# Fitting a nanobody to a thioredoxin surface

This site on a Geodermatophilaceae thioredoxin mixes exposed hydrophobic side chains with charged residues and open loop backbone. A binder has to cover the greasy parts while compensating any polar group it takes out of water. Here the binder is a 115-residue nanobody. Every structure and binding outcome below is computed, and nothing has been measured.

Target sequence: MGGPTAVLEGLGVRPADADLTVVQFSSAFCGPCRATRARLQHLQATRPGLACVQVDAESHLDAVRALGVRRTPTLLYLDREGRLLGRSDGAPRPQELTALVDAHTGARS

Starting nanobody: QLQLVESGGGLVQAGGSMRLSCAASRNIINLVMGWHRQAPGKQRELVAKIFRTSTIYADSVKGRFTISRDNTKNTVYLQMNSLKVEDTAVYYCAARGEDDLILYWGQGTQVTVSS

Predicted structure:
């Protein structure tokens, strides 16, 4: 399980700092990327166990290739140990994103 | 298949101007077009991109470089003003679909800025 974790670590991703880390790969001129980022920002405001990392895919093409990111947005979901819990290739449905976040962070407010 | 051919590079003194062109083999109106550059020993970096009427620039070139397009000629331009030695690089034209990360690349054109 070394490859994806090492690439993400090179991007500055630190999964141990949160219950759930969501890494979003985005590109310029991408409306669904903006909408997904806004949803994550909203969730993060009330879920302190959620960390979000925004990656400009076009500035990190080597990482994008290594992680198999072929379209934007692409979201990777990591637990505290850095294990890949899953991924969304394209914008997740808002309800699915919220449910995934709540399942791994727990509402604490 | 999309083919991209850059032209217009060469040697220029610092403070000078140069315009790069990128001719595409097919219609570009619905593509995100851009310029990247790679200096010796460095990774390729974004310089500018354009989609329809919207533009984005790297901070290092804002106010000095202008990306534009002529859809009737399927051509994208990079006007480079106030050139600095650090702008020396091979400049590559790039194209992609709006939500696609599969990039088509030109062969590149060398820009050398002398002091």
């Amino acid at each position: 399980m070394g490859g994806p974790t090492a690439v993400l670590e090179g991007l500055g991703v630190r999964p141990a700092d949160a219950d759930l880390t969501v890494v979003q790969f985005s590109s310029a001129f991408c409306g669904p990327c903006r909408a997904t980022r806004a949803r994550l920002q909203h969730l993060q405001a009330t879920r302190p166990g959620l960390a979000c990392v925004q990656v400009d895919a076009e500035s990190h093409l080597d990482a994008v290739r290594a992680l198999g990111v072929r379209r934007t947005p692409t979201l990777l979901y990591l637990d505290r140990e850095g294990r890949l819990l899953g991924r969304s290739d394209g914008a997740p449905r808002p309800q699915e994103l919220t449910a995934l976040v709540d399942a791994h962070t727990g509402a604490r407010s | 298949q999309l083919q991209l051919v850059e032209s217009g590079g060469g040697l220029v003194q610092a403070g000078g101007s140069m315009r790069l062109s990128c001719a595409a083999s097919r219609n570009i109106i619905n593509l995100v077009m851009g310029w990247h550059r790679q200096a010796p020993g460095k990774q390729r970096e974004l310089v500018a991109k354009i989609f329809r009427t919207s533009t984005i620039y790297a901070d290092s070139v804002k106010g000095r470089f202008t990306i534009s397009r002529d859809n009737t000629k399927n051509t994208v331009y990079l006007q480079m003003n106030s050139l600095k030695v650090e702008d020396t690089a091979v400049y590559y034209c790039a194209a992609r679909g709006e939500d696609d990360l599969i990039l088509y690349w030109g062969q590149g054109t060398q820009v050398t800025v002398s002091s």

Numbering runs sequentially along each chain, without an antibody scheme. At the start, binder residues V32 in CDR1 and K49, F51, S54 and I56 in CDR2 gather around target F29. CDR3 reaches target E58 and L61 in a helical region and runs along the target loop from V69 to T72. Each trial mutates the parent, meaning the best design so far.

## 1. T55I

Relative to the parent, T55I gives an equivalent predicted binder. This CDR2 position only grazes target F29, whether it holds threonine or isoleucine, so the added hydrophobicity probably has little to cover. The mutation is not kept.

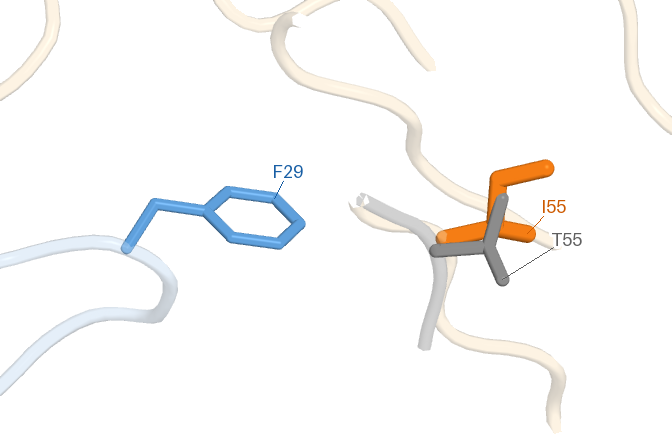
Binder mutation T55I near target F29, with the old side chain gray, the new one orange and the target blue. Each close-up shows one of several predicted models, with close polar atoms joined by dashes; the discussion ignores those that don't recur across predictions.

## 2. I56R and L101G

The I56R, L101G variant is predicted to engage the target less strongly than the parent, and is dropped. Binder I56 lies against target A28 and F29. In CDR3, L101 nestles among target A57 and V69 through T72, with a backbone hydrogen bond to R70. The variant cannot be placed reliably. Glycine removes a packing side chain and arginine brings charge to a nonpolar patch, so either could be responsible.

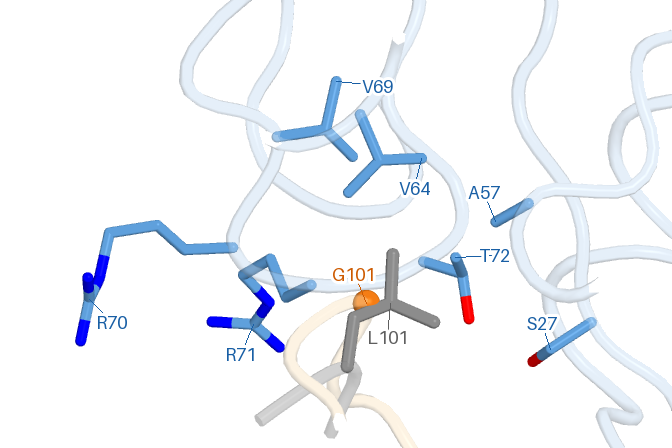
L101G among target residues including A57, V69, R70 and T72.

## 3. S54D and D99S

According to the prediction, the S54D, D99S variant binds better than the parent. Binder position 54 stays against target F29. In CDR3, serine 99 gives up the salt bridge to target R71, keeps the backbone pairing with T72 and adds a hydrogen bond to that residue's backbone. Elsewhere, binder K49 and R96 lose their packing against target E58, and binder L103 leaves target L61. The gain cannot be assigned to either mutation alone, and both carry forward.

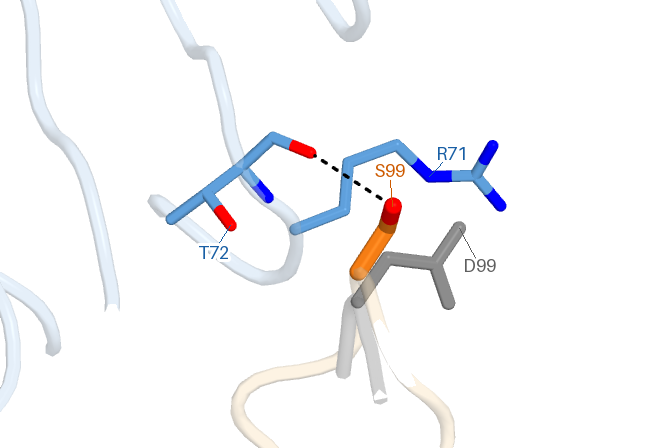
D99S beside target R71 and T72.

## 4. S99Y

With S99Y in place, predicted binding rises. Tyrosine loses serine's extra hydrogen bond but preserves the backbone pairing with target T72, and it now rests on target C30 and P32. Covering this fairly nonpolar patch with a ring appears to be worth more than the lost bond. Y99 joins the parent.

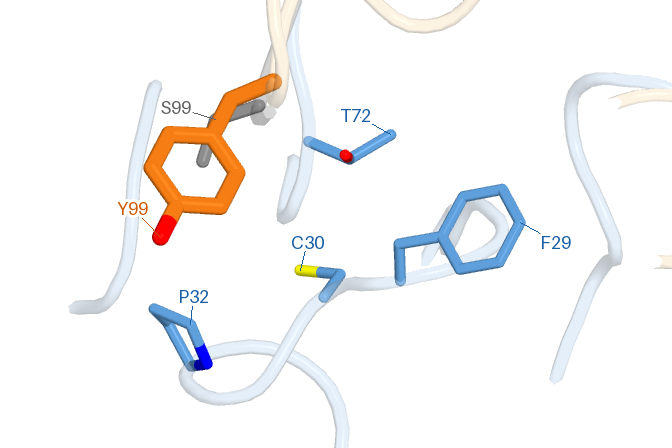
S99Y with target F29, C30, P32 and T72.

## 5. T55P and L101Y

Compared with the parent, T55P and L101Y make a far poorer predicted binder, so neither stays. Binder T55 only skims target F29, whereas L101 sits among target A57, V64 and the V69 to T72 loop. No dependable bound arrangement emerges for the variant. Tyrosine may be too large for that pocket, though proline could also distort CDR2.

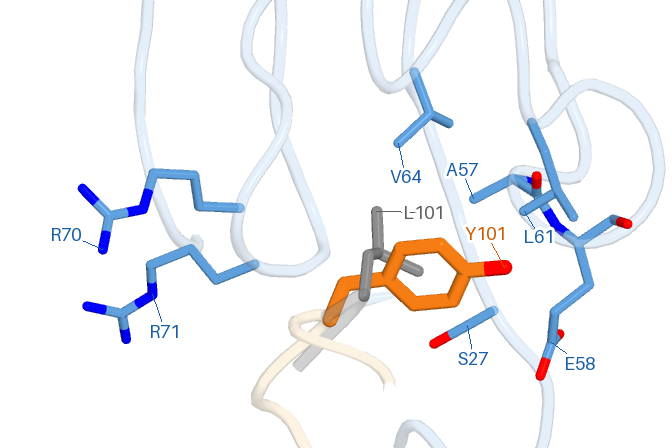
L101Y among target residues including A57, L61, V64 and R70.

## 6. V32I and Y99D

The V32I, Y99D variant is expected to engage the target far less strongly, and the parent stands. Binder V32 touches target F29, while Y99 covers target C30 and P32. The variant's placement is too uncertain to read new contacts. Losing the ring is a plausible cost, and isoleucine may crowd F29, but this trial cannot separate the two.

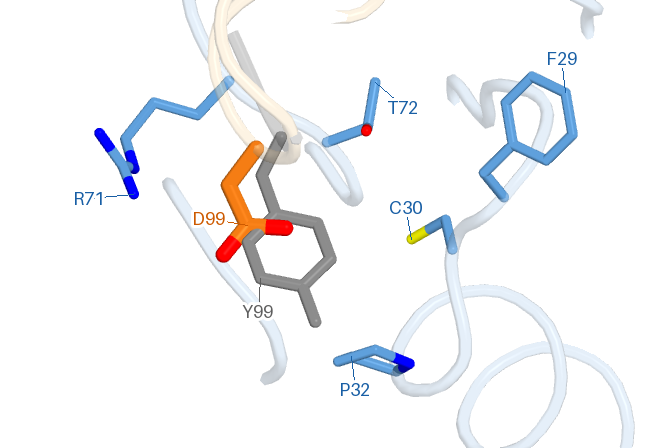
Y99D with target F29, C30, P32, R71 and T72.

## 7. D54R and Y99D

The prediction has the D54R, Y99D variant binding worse than the parent. Arginine 54 still meets target F29, and aspartate 99 keeps the backbone bond to target T72, but the contact with C30 and P32 disappears. Added packing by binder K49 and R96 on target E58, and by binder I56 on target A28, does not compensate. Both the missing ring and the charge reversal at 54 may contribute, and neither mutation is kept.

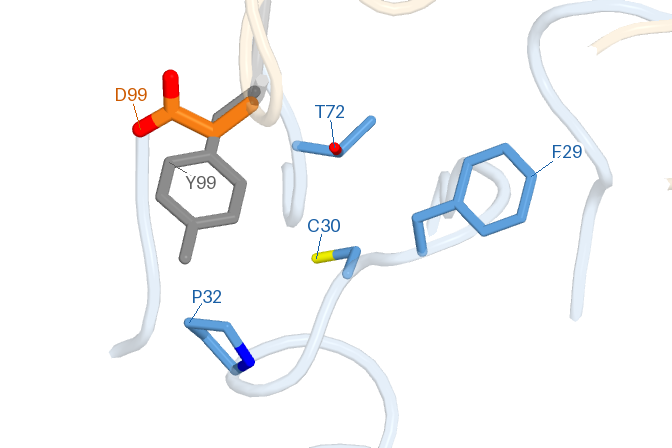
Y99D beside target F29, C30, P32 and T72.

## 8. L101E

With L101E in place, computed binding falls sharply. Leucine fills the space between target A57, V64 and the V69 to T72 loop, and the glutamate variant finds no convincing way to dock. Although target R70 and R71 are close, the likely problem is burying a carboxylate where a hydrocarbon fits. Nearby arginines do not necessarily make a pocket hospitable to acid. L101 stays.

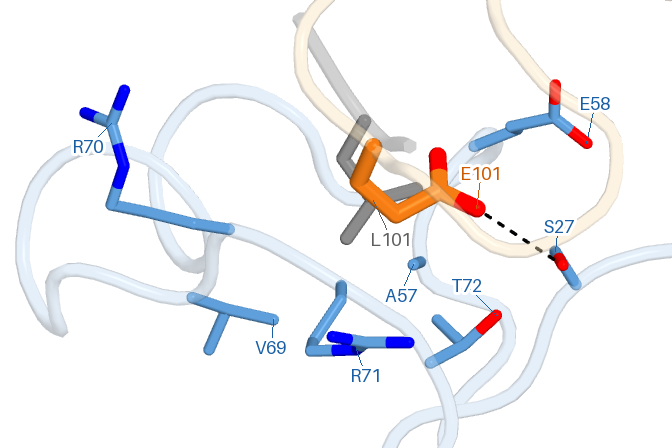
L101E among target residues including A57, V69, R70 and R71.

## 9. K49S

Relative to the parent, K49S makes the nanobody a better predicted binder. Lysine contacts target A28 and F29 and forms a salt bridge with E58. Serine retains only the F29 contact, while binder I56 gains contact with target A28. Perhaps the shorter side chain lets CDR2 settle more comfortably, and the salt bridge is dispensable because binder R96 also pairs with E58. S49 carries forward.

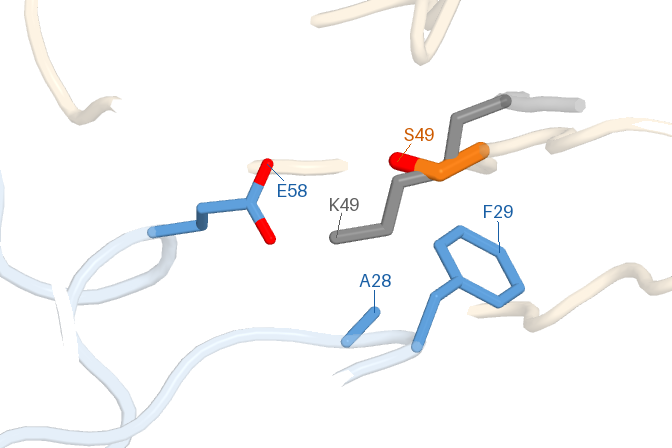
K49S with target A28, F29 and E58.

## 10. D54V

The D54V variant is modelled as engaging the target less strongly than the parent, so D54 remains. Both side chains lie against target F29, and the contacts do not explain the loss. Valine might seem the natural partner for a phenyl ring, but the binder loop may prefer a polar or acidic residue here.

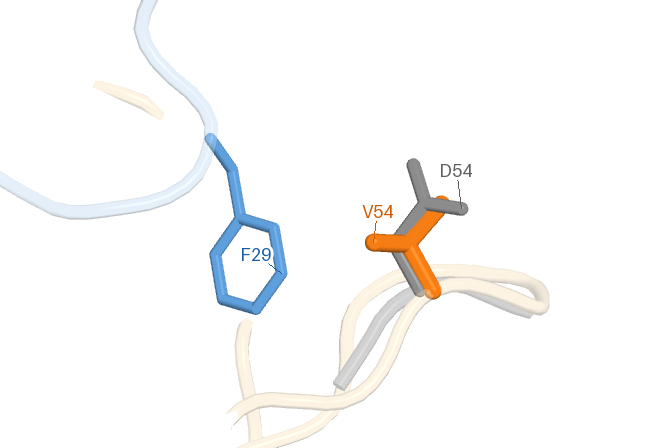
D54V beside target F29.

## 11. D54E

According to the prediction, the D54E variant binds about as well as the parent. Glutamate preserves both the negative charge and the contact with target F29. Together with the valine result, this suggests that side-chain character matters more here than exact length. The parent keeps D54.

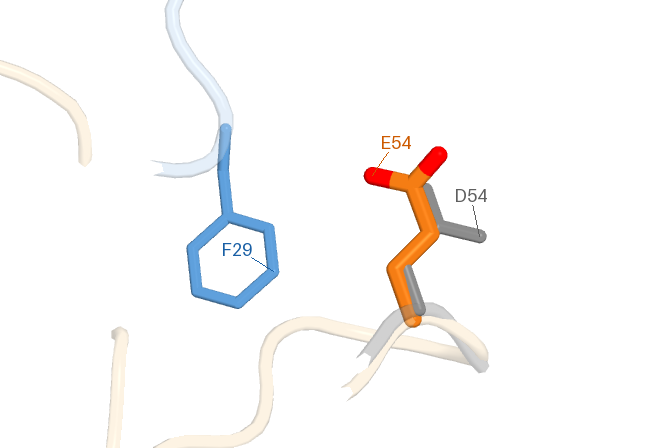
D54E beside target F29.

## 12. D54E and Y99D

With D54E and Y99D in place, predicted binding falls, and the parent is unchanged. Binder E54 still touches target F29. Aspartate 99 holds the backbone bond to target T72 and makes a salt bridge with R71, but leaves C30 and P32. Since D54E alone is neutral, the loss points to Y99D: ring packing seems more valuable here than the ion pair.

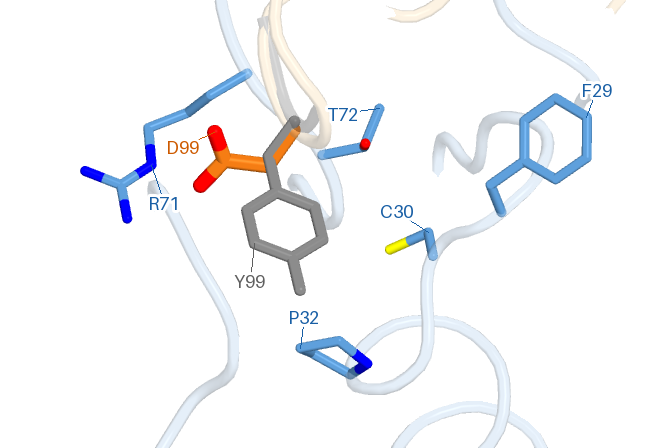
Y99D among target F29, C30, P32, R71 and T72.

## 13. R96Y

Against the parent, R96Y yields a far poorer predicted binder and is dropped. This CDR3 arginine links two parts of the target, through a hydrogen bond to the A28 backbone and a salt bridge to E58. The variant has no trustworthy bound model, but neutral tyrosine presumably cannot replace that combination of charge and hydrogen bonding.

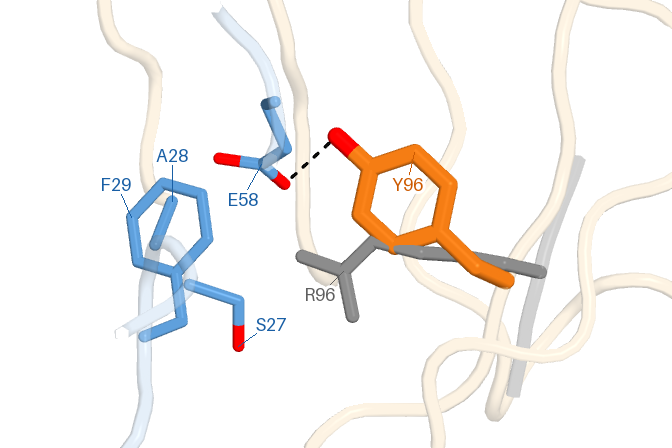
R96Y with target S27, A28, F29 and E58.

## 14. I56M and D100S

The I56M, D100S variant is predicted to engage the target far more strongly than the parent, and both mutations carry forward. Methionine 56 covers target A28 and F29, as isoleucine does. In CDR3, D100 only brushes target R70, and serine brushes R70 and R71. These small contact changes do not explain so large a gain. Flexible methionine may fit better, or serine may suit the loop, but neither is tested alone.

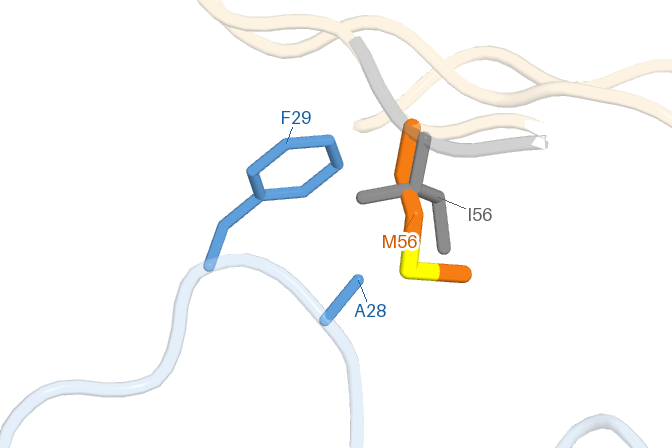
I56M beside target A28 and F29.

## 15. I50R

In the prediction, the I50R variant binds much like the parent. Either side chain at this CDR2 position makes only glancing contact with target F29, which probably explains why so drastic a chemical change has little effect. I50 is retained.

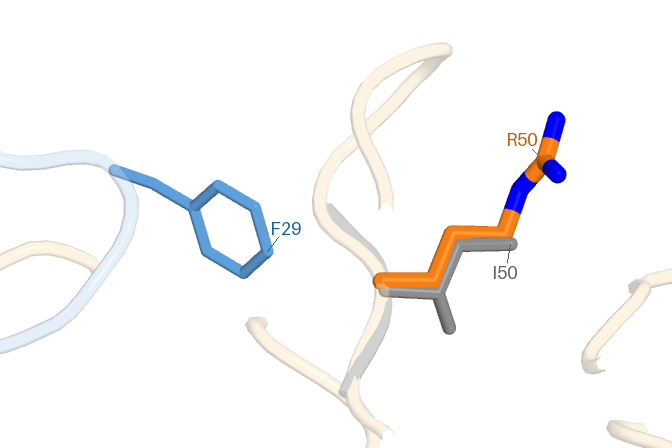
I50R near target F29.

## 16. F51I and S100E

With F51I and S100E in place, modelled binding falls. Isoleucine 51 still meets target F29 but cannot offer contact between aromatic rings. Glutamate 100 remains at the fringe of target R70 and R71, restoring a negative charge without gaining a salt bridge. Either change could account for the loss, and neither is kept.

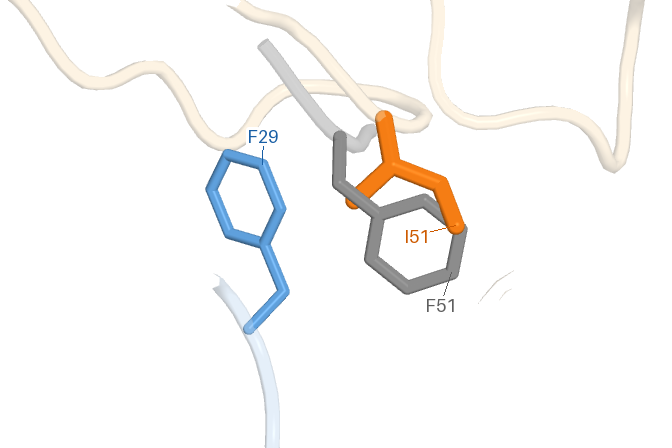
F51I beside target F29.

## 17. Y99F

Relative to the parent, Y99F gives an equivalent predicted binder. Phenylalanine keeps the packing against target C30 and P32 and the backbone bond to T72. The ring therefore seems to do the useful work, with little help from the hydroxyl. Y99 stays.

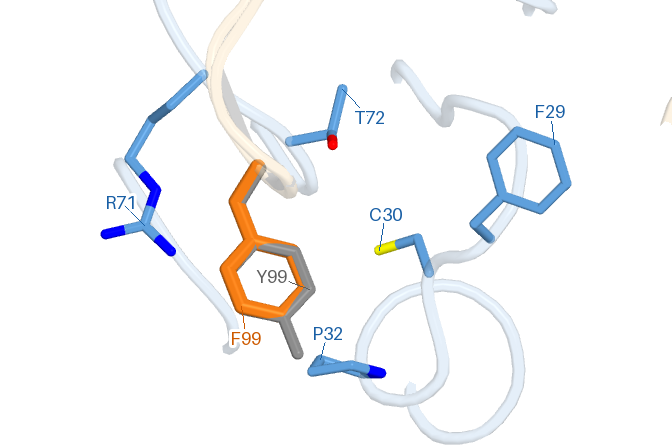
Y99F with target F29, C30, P32, R71 and T72.

## 18. I50M and R96Y

The I50M, R96Y variant is predicted to engage the target far less strongly than the parent, and is set aside. Binder position 50 remains marginal to target F29. Tyrosine 96 touches and hydrogen bonds to target E58, but the salt bridge and the bond to the A28 backbone are gone. Binder I102 also loses contact with target R70. R96Y is the likely cause, since it produces a large loss by itself.

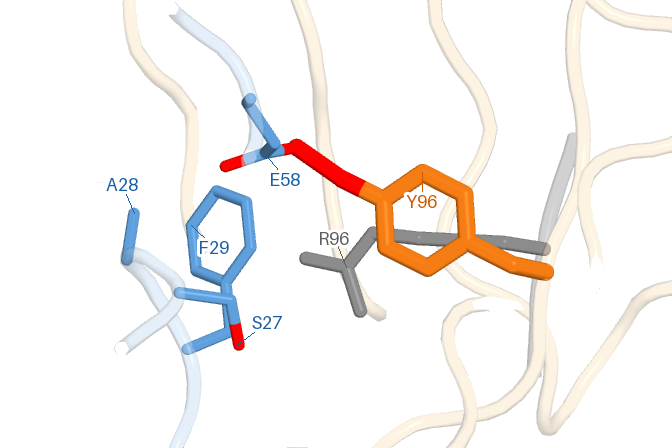
R96Y among target S27, A28, F29 and E58.

## The final design

The best design is the variant from trial 14, carrying K49S, S54D, I56M, D99Y and D100S relative to the start. It is predicted to bind far better than the starting nanobody, with a confidently modelled interface.

Final nanobody: QLQLVESGGGLVQAGGSMRLSCAASRNIINLVMGWHRQAPGKQRELVASIFRTDTMYADSVKGRFTISRDNTKNTVYLQMNSLKVEDTAVYYCAARGEYSLILYWGQGTQVTVSS

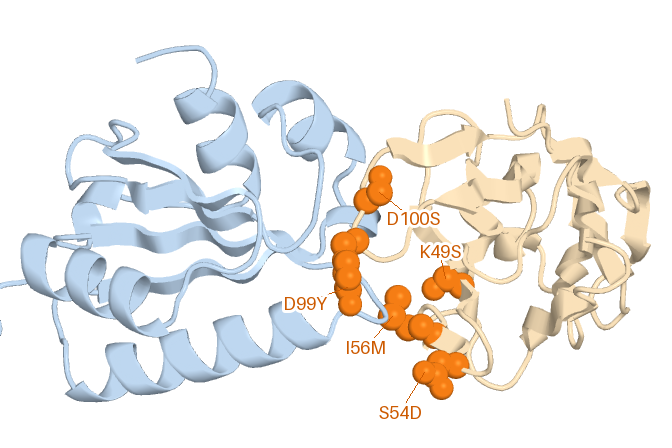
The final complex, with the target pale blue, the binder pale orange and side chains that differ from the start as orange spheres.

## What this target wants from a binder

The predictions favor a CDR3 with arginine at 96 to link target E58 and the A28 backbone, an aromatic ring at 99 to cover target C30 and P32, and leucine at 101 to fit beside target A57, V64 and V69. Backbone hydrogen bonds from binder 99 and 101 to target T72 and R70 align the loop. Framework residues Q43, L46 and W105 add contacts with target D62, E58 and L61, respectively, though their importance is untested.

Around target F29, the favored binder has a small serine at 49 and an acidic residue at 54, and retains V32 and F51. M56 and S100 are favored as a pair. Positions 50 and 55 offer no gain from the single mutations tried.

The predictions argue against glutamate at 101, tyrosine at 96, aspartate at 99 and valine at 54. Glycine and tyrosine at 101 are also suspect, although each appears only alongside another mutation. Avoid preserving a salt bridge for its own sake: the favored design keeps the one at 96 and does without those at 49 and 99.